Target, a DUF6966 domain-containing protein from Pectobacteriaceae: MIKSVEIKEILSEMAFLLADCNVSDWSNILLRLHSYIDDDPQDAIYRILNLYGGMGSLNDLVLCKNGQILQAENDIFDELRTRLYELSVSH

Starting nanobody (VHH): EVQLVESGGGLVQPGRSLTLSCAASGSTSDRRYMGWYRQAPGKQRELVAAIFNRRTFYADSVKGRFTISRDNAKNSIYLQMNSLRPEDTALYYCARRFPESGPLQYWGQGTQVTVSS

Predicted structure:
């Protein structure tokens, strides 16, 4: 499906930004979902949506390097995070 | 197969302009993430500019001087670099993620921009 292609691209870019900022646990979570979505798209979408709730969720992440907030990277991450949610709920 | 081809680099004097281009195989969506990164010797790769979901994003160091744009018909992005400074000297990479790329990051080979007298 065209949506799963776009979802996978978003997951990959988010994972890259997270890894680049040493948020490896979250990066690995997203990469596992990237690998999984072709196996079971419905369950993968459900798991993606579960990332957006509560404290310590995907919504709480802020990208930093060397103690500095990376404004542009955070703006990109916000847009990726928003688009991923939109695609996931419209499934 | 993933193909990202950067071009347009060169040696230029400070204050001059260059246009980088990146042609990619595959998708034609204007929502697709594509970006430019650069790496100077001895430094980590850093974001320069990106386009995603019809929005553009710039590192603070290049705002007002660089402009990213996309031509969906040619499946290409461009980086217009004006008022170049010696600190812009770097290898510039185009970046895109493909469904098959997973944990493997796929970069173009890069195009060198050198700004010096």
């Amino acid at each position: 499906m065209i949506k799963s292609v776009e979802i996978k691209e978003i997951l990959s870019e988010m994972a890259f930004l997270l890894a680049d900022c040493n948020v490896s646990d979250w990066s690995n979570i997203l990469l596992r979902l990237h690998s999984y979505i072709d196996d079971d798209p419905q369950d993968a979408i459900y798991r993606i949506l579960n990332l957006y709730g509560g404290m310590g969720s995907l919504n709480d992440l802020v990208l930093c390097k060397n103690g500095q907030i990376l404004q542009a990277e955070n703006d990109i991450f916000d847009e990726l995070r928003t688009r991923l949610y939109e695609l996931s709920v419209s499934h | 197969e993933v193909q990202l081809v950067e071009s347009g680099g060169g040696l230029v004097q400070p204050g001059r302009s260059l246009t980088l281009s990146c042609a990619a195989s595959g998708s034609t969506s204007d929502r697709r993430y594509m970006g430019w990164y650069r790496q100077a010797p001895g430094k980590q790769r850093e974001l320069v500019a990106a386009i995603f979901n019809r929005r553009t994003f710039y590192a603070d160091s290049v705002k007002g001087r660089f402009t990213i744009s996309r031509d969906n018909a040619k499946n290409s992005i461009y980086l217009q670099m004006n008022s170049l400074r010696p600190e812009d000297t770097a290898l510039y990479y185009c970046a895109r993620r493909f469904p098959e790329s997973g944990p493997l990051q796929y970069w173009g080979q890069g195009t060198q921009v050198t700004v010096s007298s």

The site is largely helical, with acidic target residues (E9, E13, E73, D75, E79) alongside hydrophobic ones (F16, A72, I76, L80). The starting nanobody meets it with all three CDRs and part of its framework. Numbering is sequential along each chain rather than following an antibody scheme. All structures here are computed, so every effect on binding is a prediction, not a measurement. Each trial adds a mutation to the parent, the best binder so far.

Trial 1 is A59L in CDR2, where alanine grazes target A72. In this variant, the predicted interaction with the target is weakened. No reliable pose emerges to explain why, though leucine may be awkward to fit in the starting arrangement.

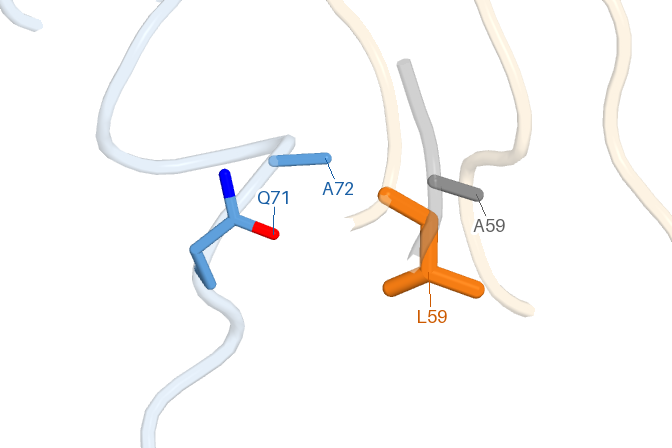
A59L beside target Q71 and A72, with the old side chain gray, the new one orange and target residues blue. Only one of the repeated predictions is pictured each time, with dashes for its possible hydrogen bonds; the description keeps to bonds found in a majority of the models.

Trial 2 is F57I, at a CDR2 ring that lies against target D75, I76 and E79. The variant is predicted to perform far worse than the parent. Its placement is uncertain, but branched isoleucine probably cannot cover this stretch of helix as a flat ring does.

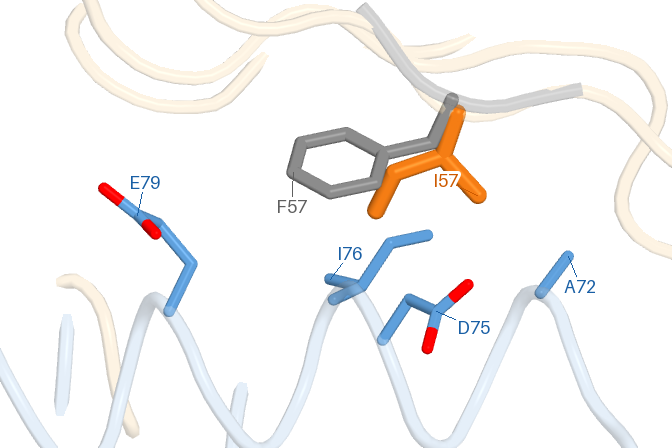
F57I laid onto the parent's pose, with target A72, D75, I76 and E79.

Trial 3 is R32D, which reverses a CDR1 charge that forms a salt bridge with target E9. The predicted call is better, and the variant becomes the parent. D32 makes no steady target contact, and the pose shifts. Binder R31 leaves target R83 to pair with target E9, while framework Q44 gains a hydrogen bond to target N66 and binder Y33 loses one to target E13. The likely benefit is that E9 keeps a partner while a repulsion between arginines disappears.

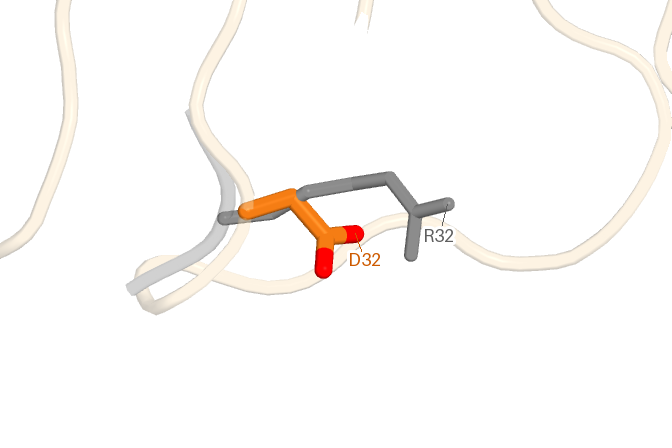
R32D with the old binder laid onto the new pose and no target residue near enough to draw.

Trial 4 applies F57I to this parent, whose ring still rests on target D75, I76 and E79. The graft greatly loosens the predicted grip and leaves no dependable pose. The shifted binder seems to need the ring too.

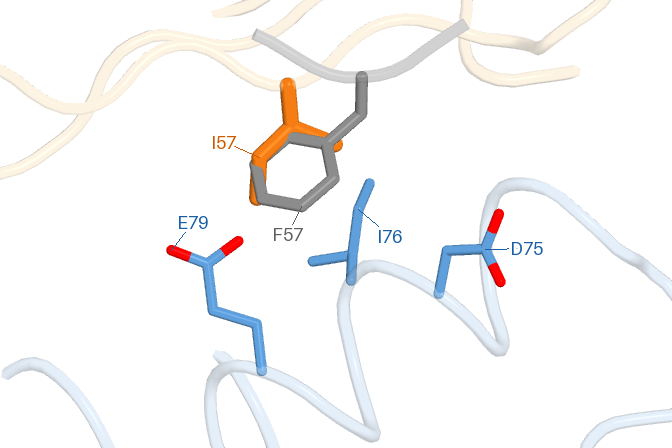
F57I with target D75, I76 and E79.

Trial 5 is R31E, at the CDR1 arginine that now lies against target E9 in a salt bridge. The modeled interaction is greatly weakened. The variant cannot be placed with confidence, plausibly because an attractive pair has become two facing acids.

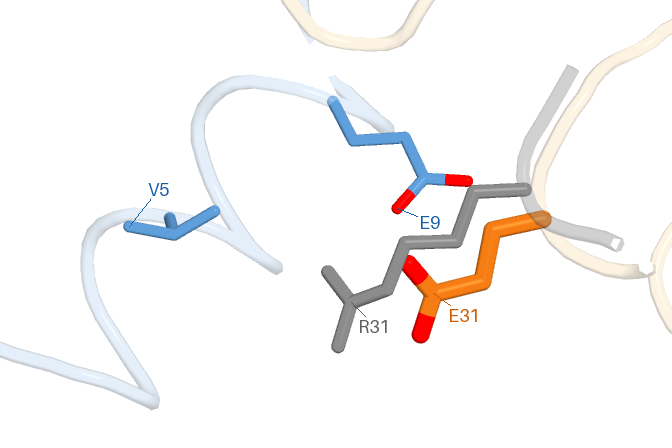
R31E with target V5 and E9.

Trial 6 returns to A59L, with alanine now brushing target Q71 and A72. The variant is predicted to outperform the parent and is carried forward. Leucine touches the same residues just as lightly, so the contacts do not explain the gain. Given trial 1, its value appears to depend on R32D, perhaps through the shifted pose.

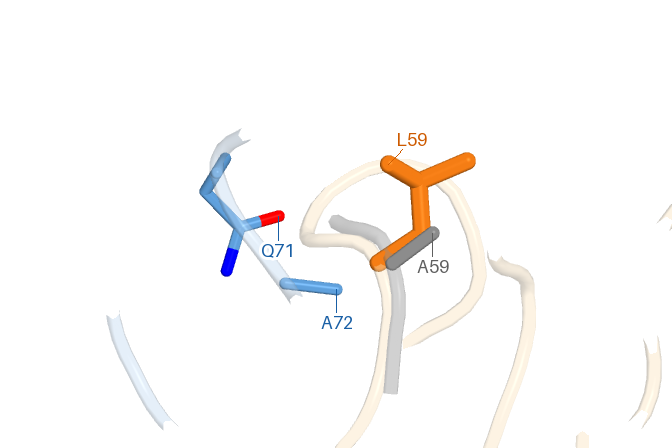
A59L with target Q71 and A72.

Trial 7 is F52L in CDR2, where the ring sits against target L80. The computed call is better, making the parent R32D+A59L+F52L. Leucine only skims L80, so added contact is not the explanation. A smaller side chain may let the surrounding loop settle more comfortably.

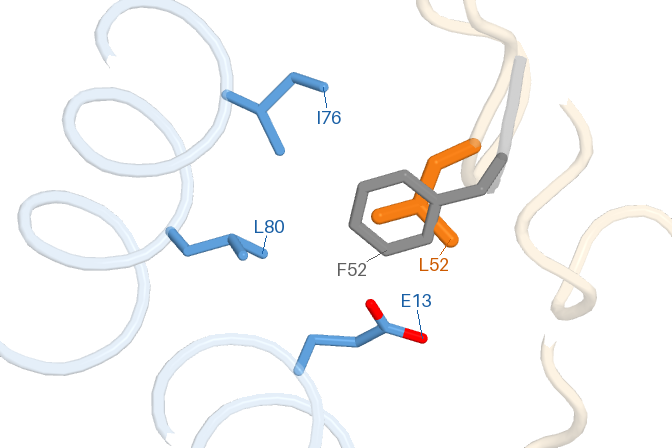
F52L with target E13, I76 and L80.

Trial 8 tests F57I on the updated parent, where phenylalanine still covers target D75, I76 and E79. Adding it sharply loosens the expected hold, and no clear pose results. Neither new leucine appears to compensate for losing the ring.

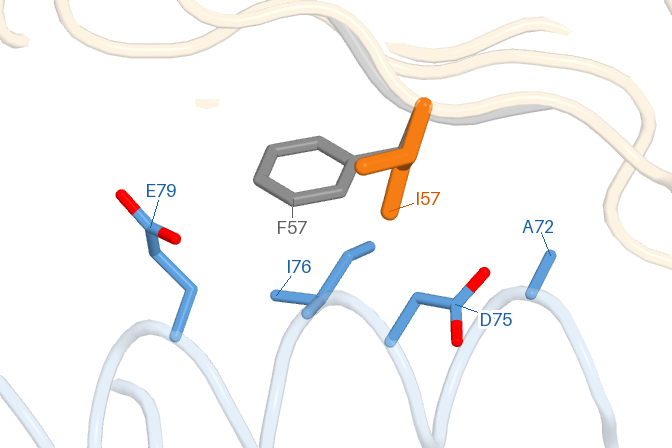
F57I overlaid on the parent's pose, with target A72, D75, I76 and E79.

Trial 9 is Y33H, at a CDR1 tyrosine in light contact with target E13 and I76. The predicted interaction is much weaker. Yet H33 presses against E13 and hydrogen-bonds to it, binder L52 gains packing with target E13 and I76, and binder P99 gains a backbone hydrogen bond to target S12. These contacts do not account for the loss, although burying polar groups may cost more than the new bonds repay.

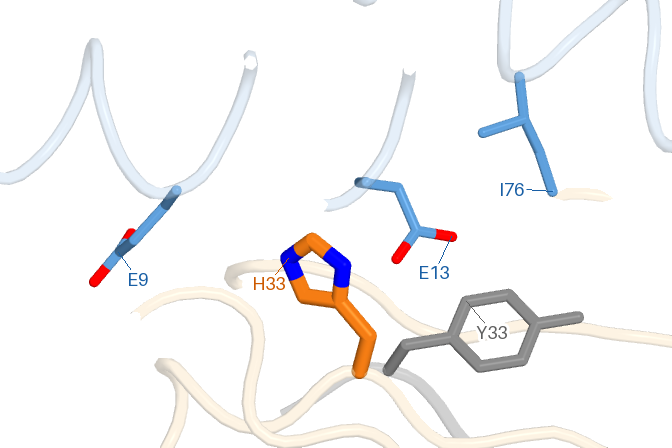
Y33H with target E9, E13 and I76.

Trial 10 is R97P in CDR3, where arginine forms a salt bridge with target E13 and leans on target F16. The variant fares far worse than the parent in the prediction, with no trustworthy pose. Proline lacks both the charge and the reach for those contacts, and may also distort the loop.

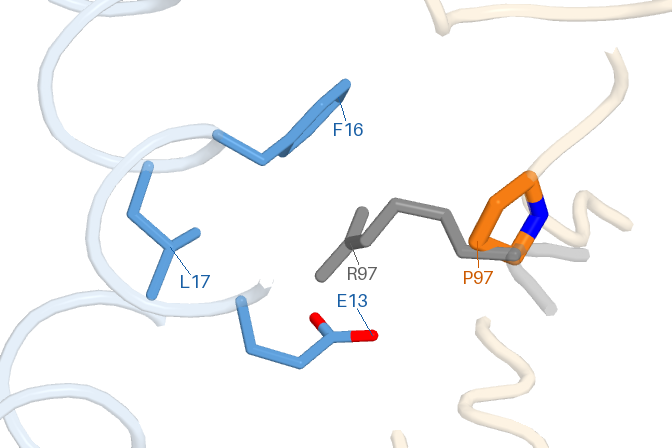
R97P laid onto the parent's pose, with target E13, F16 and L17.

Trial 11 is F57K, which puts a positive charge in place of the ring on target D75, I76 and E79. The predicted call is far worse, and the binding geometry is unresolved. Despite the two nearby acids, this position seems to depend on packing that a slender, flexible lysine cannot supply.

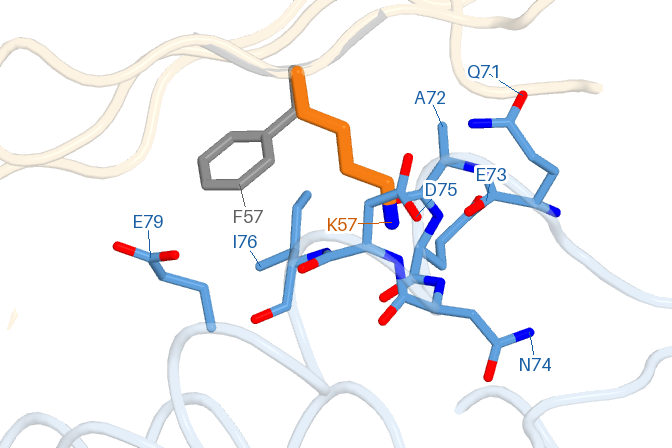
F57K laid onto the parent's pose, with target Q71 through I76 and E79.

Trial 12 is R31S, replacing the arginine paired with target E9. Grafting it onto the parent greatly loosens the modeled grip, leaving the pose in doubt. Since serine is neutral, the loss with R31E probably reflects more than repulsion: the salt bridge itself seems to matter.

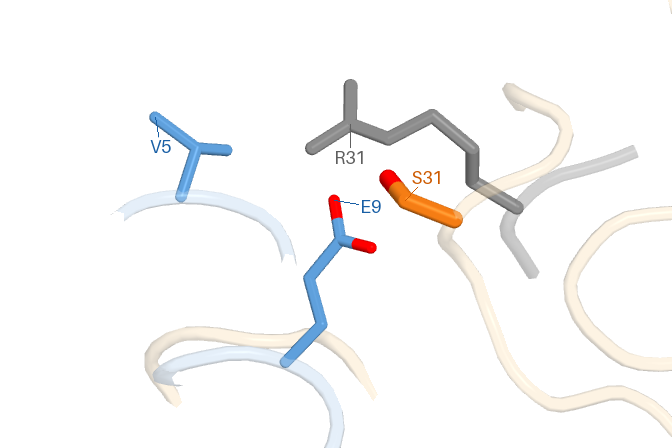
R31S with target V5 and E9.

Trial 13 is R97L, at the arginine that spans target E13 and F16. The computed interaction is greatly weakened, with no settled pose. Leucine could in principle pack against F16 and does not constrain the backbone as proline does, so the missing charge and reach are the likelier common cause.

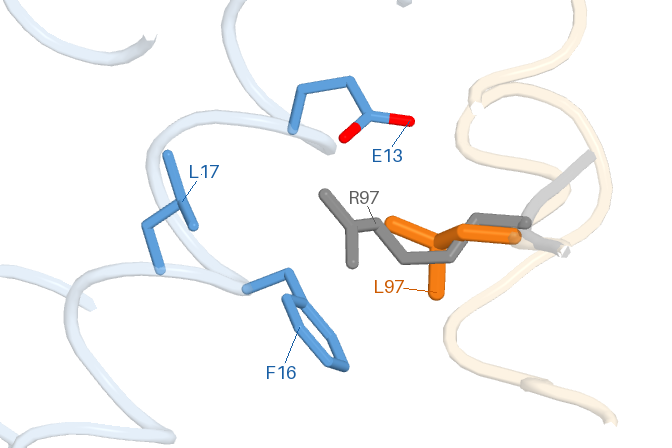
R97L laid onto the parent's pose, with target E13, F16 and L17.

Trial 14 is R55W, at a CDR2 arginine that forms a salt bridge with target E79. The variant is expected to do far worse than the parent, and it has no reliable placement. Tryptophan cannot replace the ion pair, and its bulk may add to the problem.

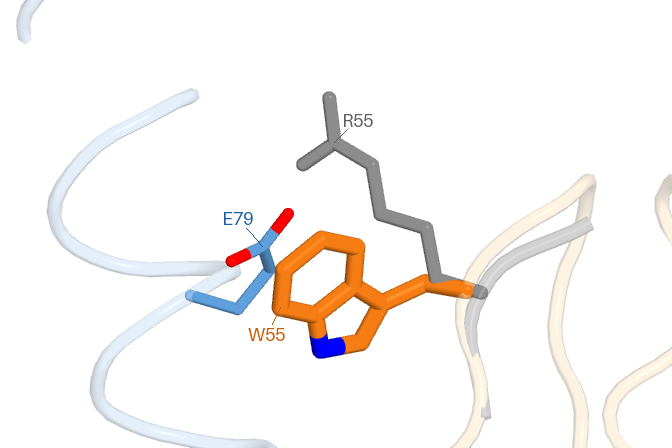
R55W laid onto the parent's pose, with target E79.

Trial 15 is Y58I, at a CDR2 residue that makes a backbone hydrogen bond to target Q71. The modeled call is worse. I58 only grazes Q71 and the bond is gone, suggesting that the branched side chain nudges the backbone out of position.

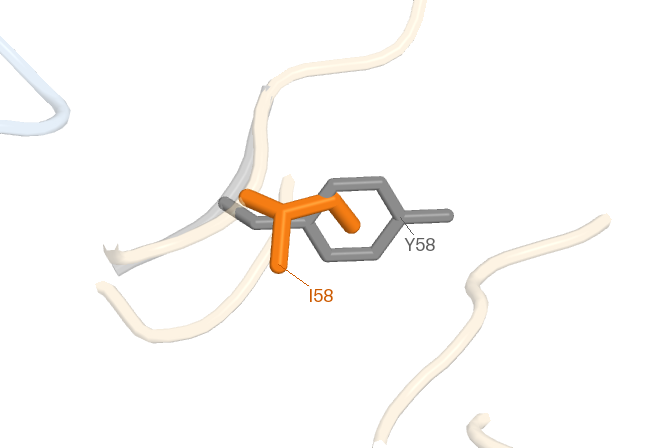
Y58I, with no target residue near enough to draw.

Trial 16 is F57W, enlarging the ring that lies on target D75, I76 and E79. The graft greatly loosens the predicted grip. Tryptophan keeps all three contacts and adds a hydrogen bond to E79, so the contacts leave the result unexplained. Together with the isoleucine and lysine variants, it suggests a fit specific to phenylalanine's size and shape.

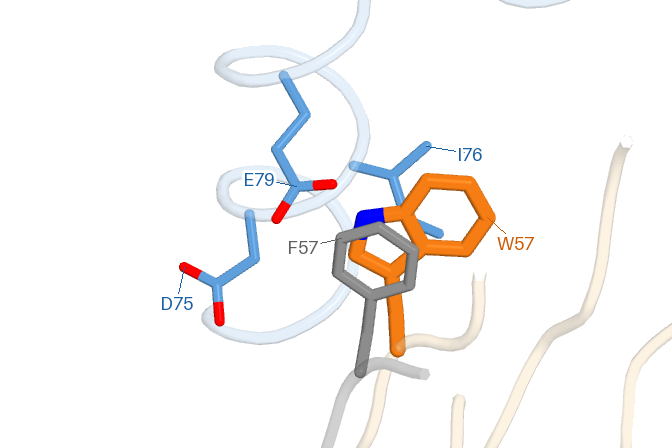
F57W with target D75, I76 and E79.

The best design overall is R32D+A59L+F52L, predicted to bind far better than the start: EVQLVESGGGLVQPGRSLTLSCAASGSTSDRDYMGWYRQAPGKQRELVAAILNRRTFYLDSVKGRFTISRDNAKNSIYLQMNSLRPEDTALYYCARRFPESGPLQYWGQGTQVTVSS

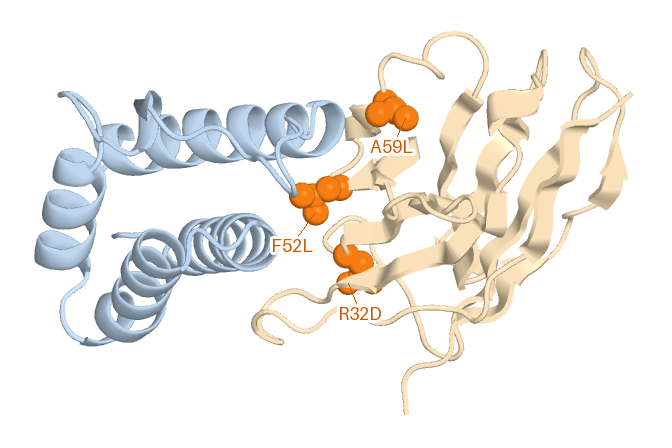
The final complex, with the target pale blue, the binder pale orange and side chains that differ from the start as orange spheres.

The predictions favor a binder that meets the target's acids with well-placed arginines: R31 for target E9, R55 for target E79, and R97 for target E13 and the neighboring F16. They also favor phenylalanine at binder position 57, against target D75, I76 and E79, and tyrosine at 58, which keeps the backbone bond to target Q71. Tyrosine is strongly preferred to histidine at binder position 33. Other modeled contacts, untested by mutation, include binder Q44 with target N66 and Q68, binder L47 with target A72 and E73, and binder E100 with target K8.

Positive charge is not favored everywhere. Binder position 32 does better with aspartate than arginine, apparently by letting R31 pair with target E9 instead of crowding target R83. With D32 present, leucine is favored at the lightly contacting binder positions 52 and 59. The predictions argue against removing any of the three paired arginines, reshaping F57, or assuming that an extra hydrogen bond means a better binder.